Our target was 60S ribosomal protein L14 from flowering plants (Mesangiospermae), possibly just one domain of it: MRYVEIGRLALVNYGKEYGRLLVIVDVIDQNKALVDAPDMVRSQMNLKRLSLTDIKIDIKRVPKKRALIEAMETAEGWNYQAGACKTQKGE

Our starting binder was an antibody Fv, numbered here sequentially along each chain: VH: QVQLRESGPGLVKPSQTLSLTCTVSGDSITKSGQHWNWIRQRPGRGLEWIGYIDGSGETSYNPSLRSRIAISLETAKNQLSLRLSSVSAADTAIYYCARADPKLYRWNLVHFLAFWGQGTLVTVSS VL: DIQMTQSPSSLSASVGDRVTITCRASHNINFFLNWYQQKPGKAPKLLIYAASKLESGVPSRFSGSGSRTDFTLTISSLQPEDFAAYYCQQEYQNTWTFGQGTRLEIK

Structure prediction before any mutation:
Amino acid sequence: MRYVEIGRLALVNYGKEYGRLLVIVDVIDQNKALVDAPDMVRSQMNLKRLSLTDIKIDIKRVPKKRALIEAMETAEGWNYQAGACKTQKGE
Amino acid sequence: QVQLRESGPGLVKPSQTLSLTCTVSGDSITKSGQHWNWIRQRPGRGLEWIGYIDGSGETSYNPSLRSRIAISLETAKNQLSLRLSSVSAADTAIYYCARADPKLYRWNLVHFLAFWGQGTLVTVSS
Amino acid sequence: DIQMTQSPSSLSASVGDRVTITCRASHNINFFLNWYQQKPGKAPKLLIYAASKLESGVPSRFSGSGSRTDFTLTISSLQPEDFAAYYCQQEYQNTWTFGQGTRLEIK
Repeated sequence: MRYVEIGRLALVNYGKEYGRLLVIVDVIDQNKALVDAPDMVRSQMNLKRLSLTDIKIDIKRVPKKRALIEAMETAEGWNYQAGACKTQKGE
Repeated sequence: QVQLRESGPGLVKPSQTLSLTCTVSGDSITKSGQHWNWIRQRPGRGLEWIGYIDGSGETSYNPSLRSRIAISLETAKNQLSLRLSSVSAADTAIYYCARADPKLYRWNLVHFLAFWGQGTLVTVSS
Repeated sequence: DIQMTQSPSSLSASVGDRVTITCRASHNINFFLNWYQQKPGKAPKLLIYAASKLESGVPSRFSGSGSRTDFTLTISSLQPEDFAAYYCQQEYQNTWTFGQGTRLEIK
């Protein structure tokens, strides 16, 4: 089940940041979330611009940037679900 | 090892529909994250992207050809297909199918056409 | 629509030459740019992805640079097997575009 919740990884599906993998760090209202990723400035984003993944990472609400980066880098599930990162021979 | 092979008629008459099939071996066509593309190349000319379909059946098409394109999956046969309607001599080309693979780069999914079929020539002539 | 313009359209060079091919996008495409090589009668082969990342098995004499709208493919010391056509391809969003190609011929 893919819920809009703190720690949910999502892909931007519209606009300037199309294709970016990011995480929901706070839910602002039914239409907006606060999102962040290692190479971006934390910002509000309309949920219509996001495609949710099956991946949820364990973070506090509105974590410090370093804590967010560590959580995203240690989350093994995002590699498998996103099909994004293969570390050897196409596995 | 993933292999792609295009098949279909080599000759199509003007105003008819061009139909091609790409048979995929060595991997599942419904696998998440990959984009299954059709690309064409007129003899002596450059590459032209036609469109893609992903494993869930979502499509994206070249806007200049969009009204004439239909790309679909045949999951039971591990195949994708291209239908291009109302063809003319301008549609004579080598047609390739190709798989675009995702990779995470700077926390963005990038995509590149990693695997290509051999290509098949389709001639549109009366 | 994002248009990709390659320069030059064709190029003659000698073995050992340093060769550069440019690609310009009509819009900011960040680093969403790939380079392909195509030899006569063959399907294209990926050289570079994400503007600058060398694909596995591609010789280190190939390099890519640039971002946003201006991109360059460089061959540092041309080899006989490098005489081919070269294409850039943007994948910024869900609608993808190839440049018109550059033919690299032996002088």

The site centred on the target's Tyr18, in a loop, and the strand residues Leu11, Gly19, Arg20 and Leu21. Around them lay Pro38, Trp78 and the helical Met72 and Glu73. Heavy-chain CDR-H3 made most of the initial contact, with its backbone hydrogen-bonded to target Gly19 and Leu21, while light-chain CDR-L3 reached Tyr18. Nothing was tested at the bench: every structure and every change in binding came from computation.

## Light-chain p.Gln93Glu

We begin in CDR-L3, where Gln93 rested against target Tyr18 and was swapped for glutamate. The mutant was predicted to be a worse binder than the current lead, which was still the starting design. It had no reliable pose. Glutamate keeps the shape but adds a negative charge, perhaps unwelcome beside an aromatic ring and near target Glu17.

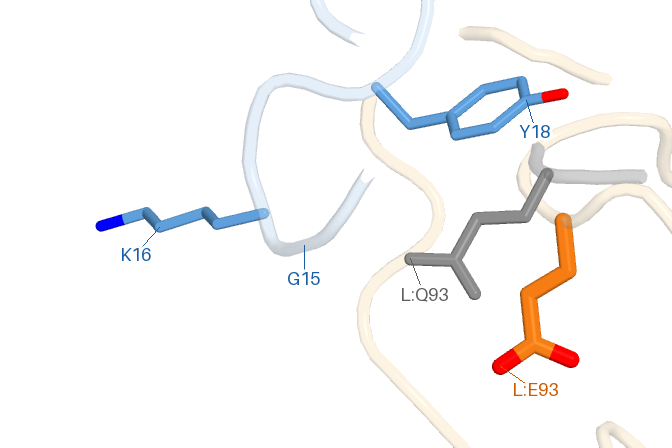
Light-chain p.Gln93Glu is overlaid on the earlier pose near target Gly15, Lys16 and Tyr18, with the old side chain gray, the new one orange and target residues blue. In every panel, a dashed line is a polar contact in that particular model; the text goes by what most predictions agree on, which may be fewer bonds.

## Heavy-chain p.Pro102Arg

Pro102, in CDR-H3, made no lasting contact with the target. Arginine here rendered the binder less sticky in the model, and its placement became uncertain. Proline restricts the backbone, so it may have been shaping the binding loop.

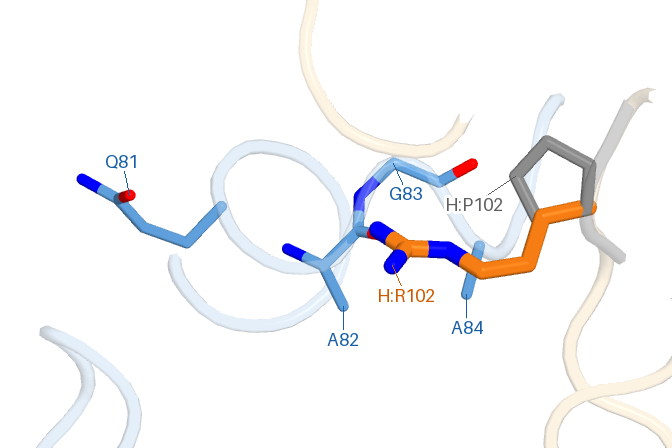
Heavy-chain p.Pro102Arg is overlaid on the earlier pose near target Gln81, Ala82, Gly83 and Ala84.

## Heavy-chain p.Trp107Lys

Trp107, in CDR-H3, lay against target Leu21, Pro38, Met72 and Glu73, and shared a backbone hydrogen bond with Leu21. The swap to lysine was predicted to be affinity-lowering. No convincing complex emerged. A thin, charged chain probably could not cover that largely nonpolar patch as the broad indole had.

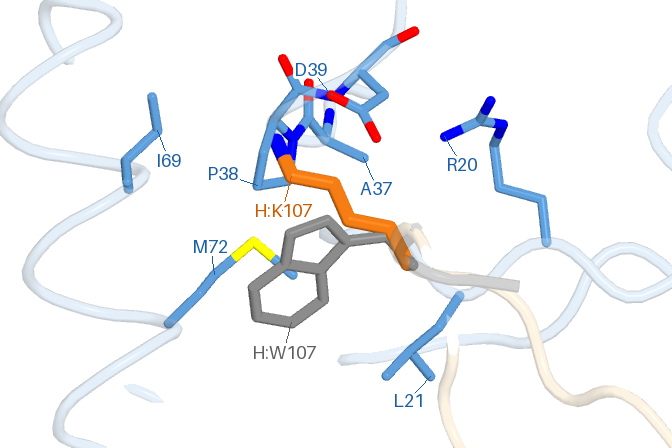
Heavy-chain p.Trp107Lys is overlaid on the earlier pose near target Arg20, Leu21, Pro38 and Met72.

## Light-chain p.Tyr92Leu

Tyr92, in CDR-L3, only grazed target Gly15 and Tyr18. Leucine left the antibody a weaker predicted binder, with no dependable pose. Such light contacts hardly explain the loss, though the ring or its hydroxyl may have mattered.

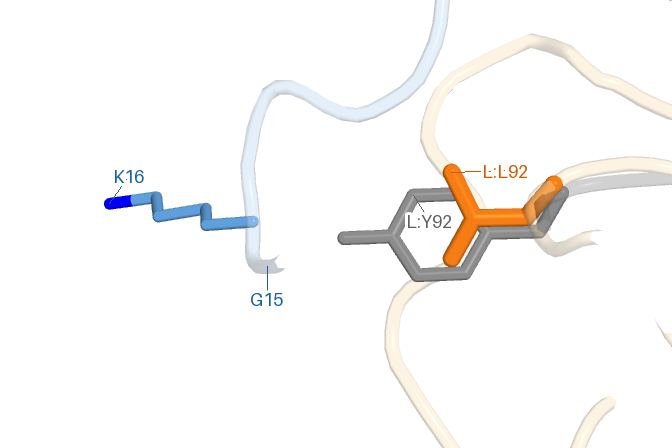
Light-chain p.Tyr92Leu is overlaid on the earlier pose near target Gly15 and Lys16.

## Heavy-chain p.Leu104Pro

Leu104, in CDR-H3, nestled against target Leu21 and Trp78. With proline there, computed binding was impaired, and the model could not settle on a complex. Proline has less nonpolar reach and constrains the backbone, and either could have been the cost.

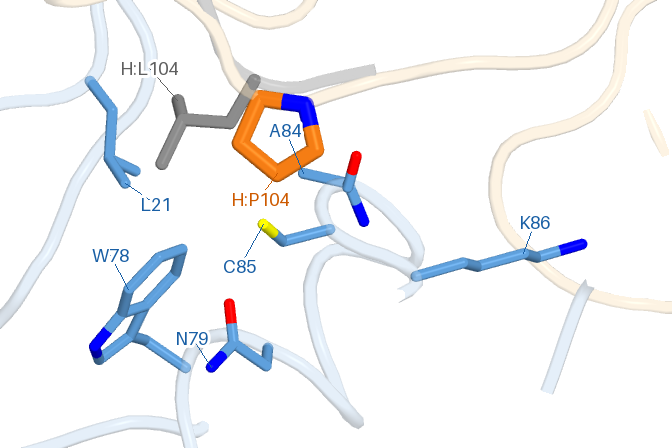
Heavy-chain p.Leu104Pro is overlaid on the earlier pose near target Leu21, Trp78 and Asn79.

## Heavy-chain p.Tyr52Leu

Tyr52, in CDR-H2, had no persistent contact with the target. The short version for leucine: likely better binding, and this mutant became the current lead.

Leu52 made no lasting contact either, but the pose moved. Light-chain Phe32 now met target Tyr18, light-chain Gln93 gained a hydrogen bond to Tyr18 involving the backbone, and heavy-chain Trp107 stopped packing against target Leu21. The benefit was presumably indirect, perhaps through the seating of neighbouring loops.

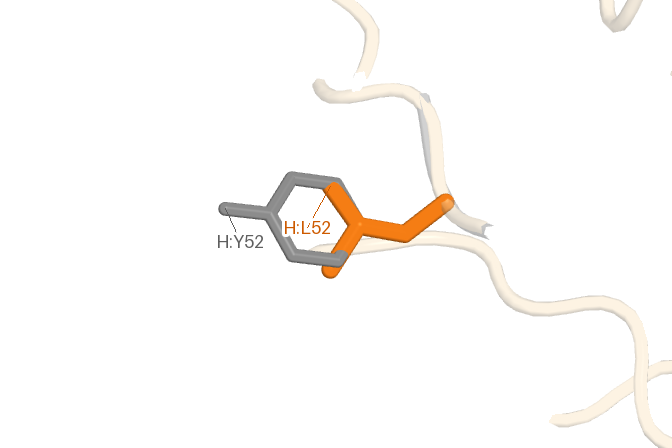
Heavy-chain p.Tyr52Leu is shown with the old binder overlaid on the new pose and no target residue near enough to draw.

## Light-chain p.Gln93Gly

By now, Gln93 both leaned on target Tyr18 and hydrogen-bonded to it. The glycine mutant was predicted to be a far worse binder than the current lead. Its pose could not be trusted. Glycine removes the side chain and loosens the backbone; together with the glutamate result, this suggested a need for a neutral side chain that reaches Tyr18.

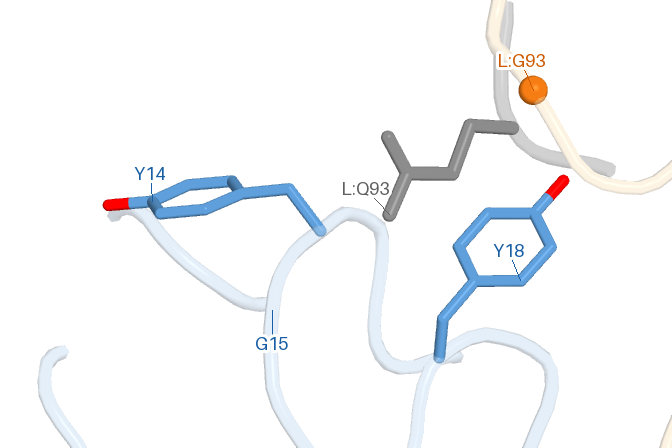
Light-chain p.Gln93Gly is overlaid on the earlier pose near target Tyr14, Gly15 and Tyr18.

## Heavy-chain p.Asp101Leu

Asp101, in CDR-H3, did not consistently touch the target. Leucine made the modelled binder much less sticky and left no credible pose. Contacts don't account for this, but aspartate often braces a loop through internal hydrogen bonds, which leucine's side chain cannot form.

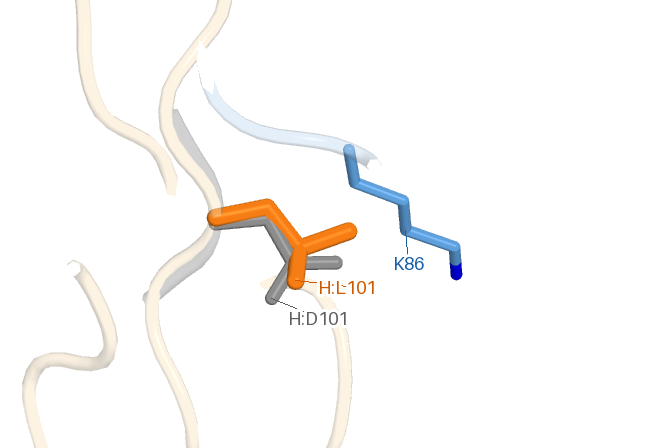
Heavy-chain p.Asp101Leu is overlaid on the earlier pose near target Lys86.

## Heavy-chain p.Asn108Trp

Asn108, in CDR-H3, sat against target Gly19 and hydrogen-bonded to the backbone of Arg20. The swap to tryptophan was computed to be affinity-enhancing, and was carried forward with Leu52.

The indole spread across target Glu17, Tyr18, Gly19 and Arg20. As the pose adjusted, heavy-chain Trp107 reached target Asp39, and light-chain Tyr92 formed a hydrogen bond to the backbone of target Gly15. Glycine leaves a strand exposed to a flat ring, and that coverage probably outweighed asparagine's lost hydrogen bond.

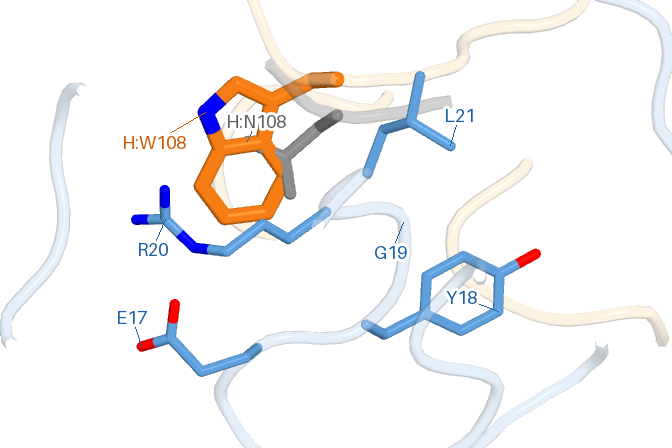
Heavy-chain p.Asn108Trp is shown beside target Glu17, Tyr18, Gly19, Arg20 and Leu21.

## Heavy-chain p.Trp108Phe

Next, that tryptophan, spanning target Glu17 to Arg20, was swapped for phenylalanine. This left the antibody a stronger predicted binder, and the mutant took over as the current lead.

Phe108 kept Tyr18, Gly19 and Arg20 but released Glu17. The pose shifted, and heavy-chain Trp107 let go of target Asp39. The smaller ring may have fitted more comfortably, though the contacts alone don't explain the gain.

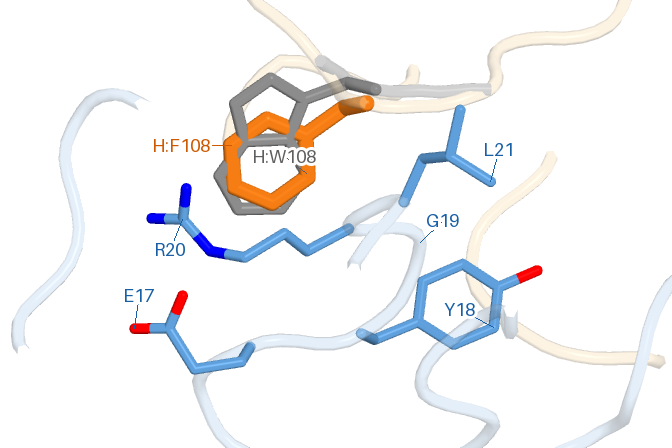
Heavy-chain p.Trp108Phe is shown beside target Glu17, Tyr18, Gly19, Arg20 and Leu21.

## Heavy-chain p.Phe108Pro

Phe108, lying over target Tyr18, Gly19 and Arg20, was then swapped for proline. Predicted binding was severely impaired, and no clear docking remained. Proline removed the aromatic face and may also have distorted the backbone between heavy-chain Trp107 and Leu109, both hydrogen-bonded to the target strand.

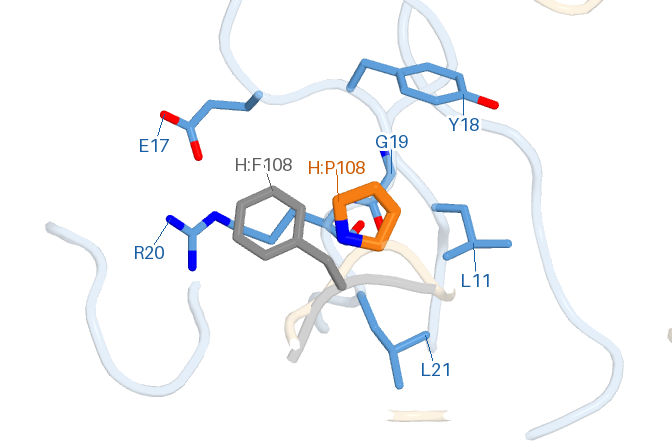
Heavy-chain p.Phe108Pro is overlaid on the earlier pose near target Leu11, Tyr18, Gly19 and Arg20.

## Heavy-chain p.Trp107Arg

In the current lead, Trp107 covered target Pro38, Met72 and Glu73 and retained its backbone bond to Leu21. The short version for arginine: likely much worse binding.

Arg107 kept the backbone bond but left that patch for target Asp39 and Arg20, bringing two positive charges close. In the altered pose, heavy-chain Asp54 formed a salt bridge with target Arg2, while heavy-chain Ser32 and Leu104 met target Ile55 and Tyr80, respectively. These gains apparently could not repay the repulsion and lost ring packing. As with lysine, a positive chain seemed a poor substitute for indole.

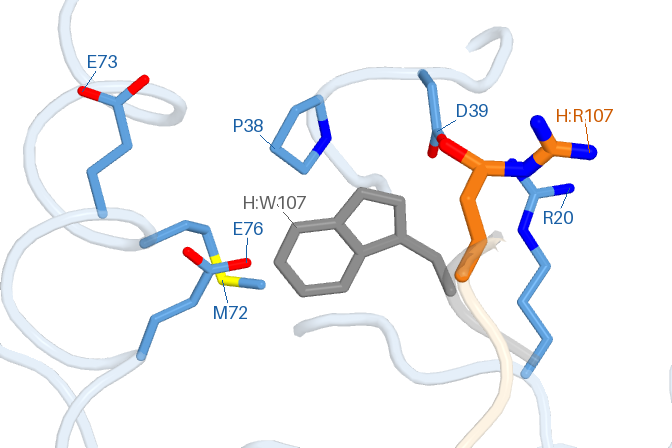
Heavy-chain p.Trp107Arg is shown beside target Arg20, Pro38, Asp39, Met72 and Glu73.

## Heavy-chain p.Leu104Ile

Leu104 at this stage rested on target Leu21. The isoleucine mutant was predicted to be about as good a binder as the current lead, so leucine stayed. Ile104 held Leu21 and, with a change of pose, also touched target Tyr80. Unlike proline, it seemed to supply similar nonpolar bulk without upsetting the loop.

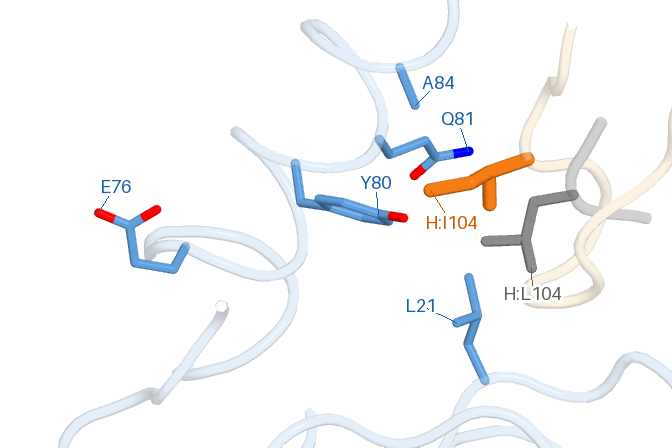
Heavy-chain p.Leu104Ile is shown beside target Leu21, Glu76 and Tyr80.

## Light-chain p.Tyr92Phe

Tyr92 now lay against target Tyr18 and hydrogen-bonded to the backbone of Gly15. Phenylalanine rendered the binder less sticky in the prediction. Its ring still met Tyr18, but the bond to Gly15 was gone, which pointed to a useful role for the hydroxyl.

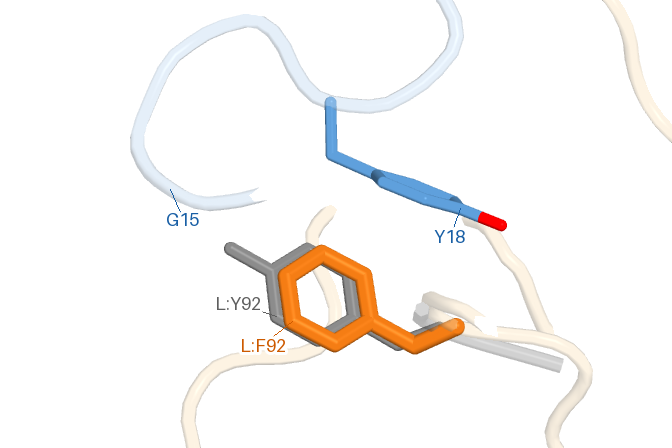
Light-chain p.Tyr92Phe is shown beside target Gly15 and Tyr18.

## Light-chain p.Phe32Leu

Phe32, in CDR-L1, also pressed against target Tyr18. The swap to leucine was modelled as roughly affinity-preserving, and the current lead was kept. Leu32 maintained the contact, while the pose moved and heavy-chain Phe108 picked up target Glu17. A nonpolar side chain seemed sufficient here, aromatic or not.

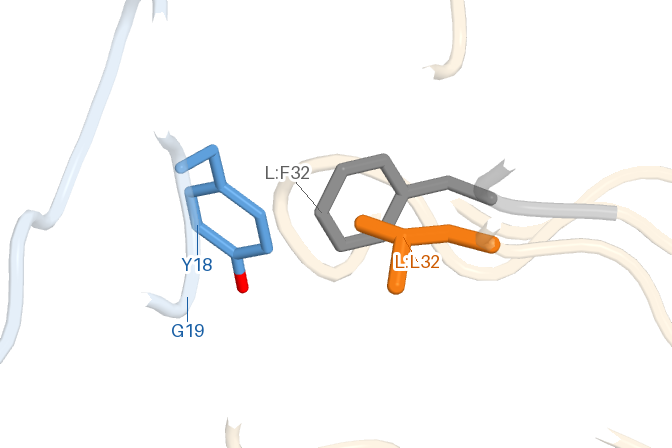
Light-chain p.Phe32Leu is shown beside target Tyr18 and Gly19.

## Light-chain p.Tyr92Arg

Tyr92, with its Gly15 hydrogen bond and Tyr18 packing on the target, was swapped for arginine. This left the antibody a weaker binder by prediction.

Arg92 preserved both interactions, and heavy-chain Phe108 gained target Glu17, but light-chain Gln93 no longer packed against Tyr18. The hydrogen bond alone was apparently not enough. Taken with leucine and phenylalanine, this suggested that the position favored a ring and a donor together.

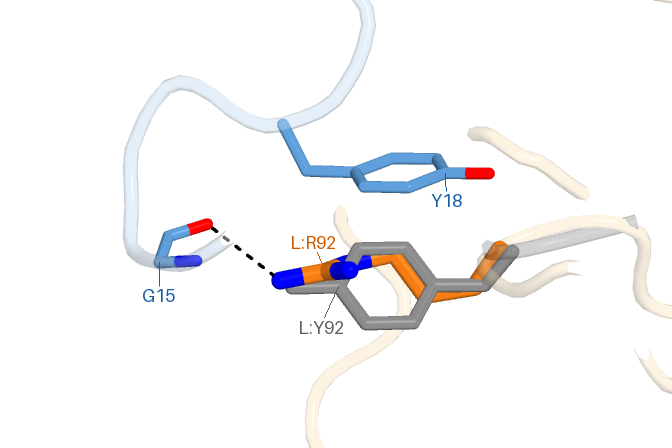
Light-chain p.Tyr92Arg is shown near target Gly15 and Tyr18, with the old binder overlaid on the new pose.

## What the predictions favored

The best design overall carried heavy-chain p.Tyr52Leu and p.Asn108Phe. It had a confidently modelled interface and was predicted to bind far better than the starting antibody.

Its sequence was: VH: QVQLRESGPGLVKPSQTLSLTCTVSGDSITKSGQHWNWIRQRPGRGLEWIGLIDGSGETSYNPSLRSRIAISLETAKNQLSLRLSSVSAADTAIYYCARADPKLYRWFLVHFLAFWGQGTLVTVSS VL: DIQMTQSPSSLSASVGDRVTITCRASHNINFFLNWYQQKPGKAPKLLIYAASKLESGVPSRFSGSGSRTDFTLTISSLQPEDFAAYYCQQEYQNTWTFGQGTRLEIK

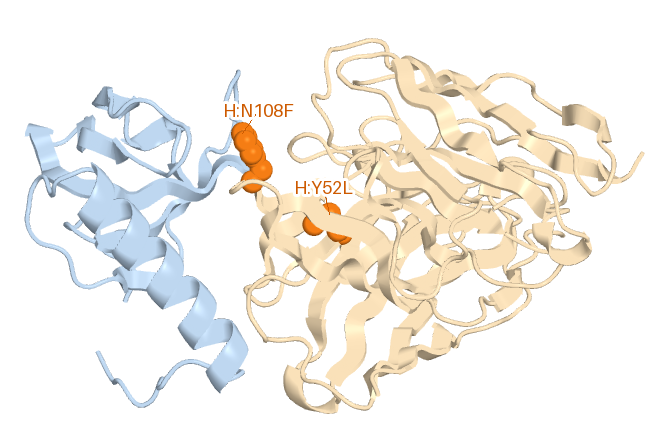
The whole final complex is shown with the target pale blue, the binder pale orange and the side chains that differ from the start as orange spheres.

The predictions favored a CDR-H3 that hydrogen-bonded along the target strand, through the backbones of heavy-chain 107 and 109, and covered its surroundings with nonpolar side chains. That meant tryptophan at heavy-chain 107 for target Pro38, Met72 and Glu73, and an aromatic ring at 108, preferably phenylalanine, over target Tyr18, Gly19 and Arg20. Leucine or isoleucine at heavy-chain 104 suited target Leu21. Heavy-chain Leu109 covered target Leu11, though it was never varied.

Around target Tyr18, the model preferred light-chain tyrosine at 92, which also bonded to target Gly15, glutamine at 93, and either phenylalanine or leucine at 32. Away from direct contact, it favored leucine over tyrosine at heavy-chain 52, and keeping heavy-chain Asp101 and Pro102.

The things to avoid, on these predictions, were positive charge at heavy-chain 107, proline at heavy-chain 104 or 108, glutamate or glycine at light-chain 93, and loss of either the ring or the hydroxyl at light-chain 92.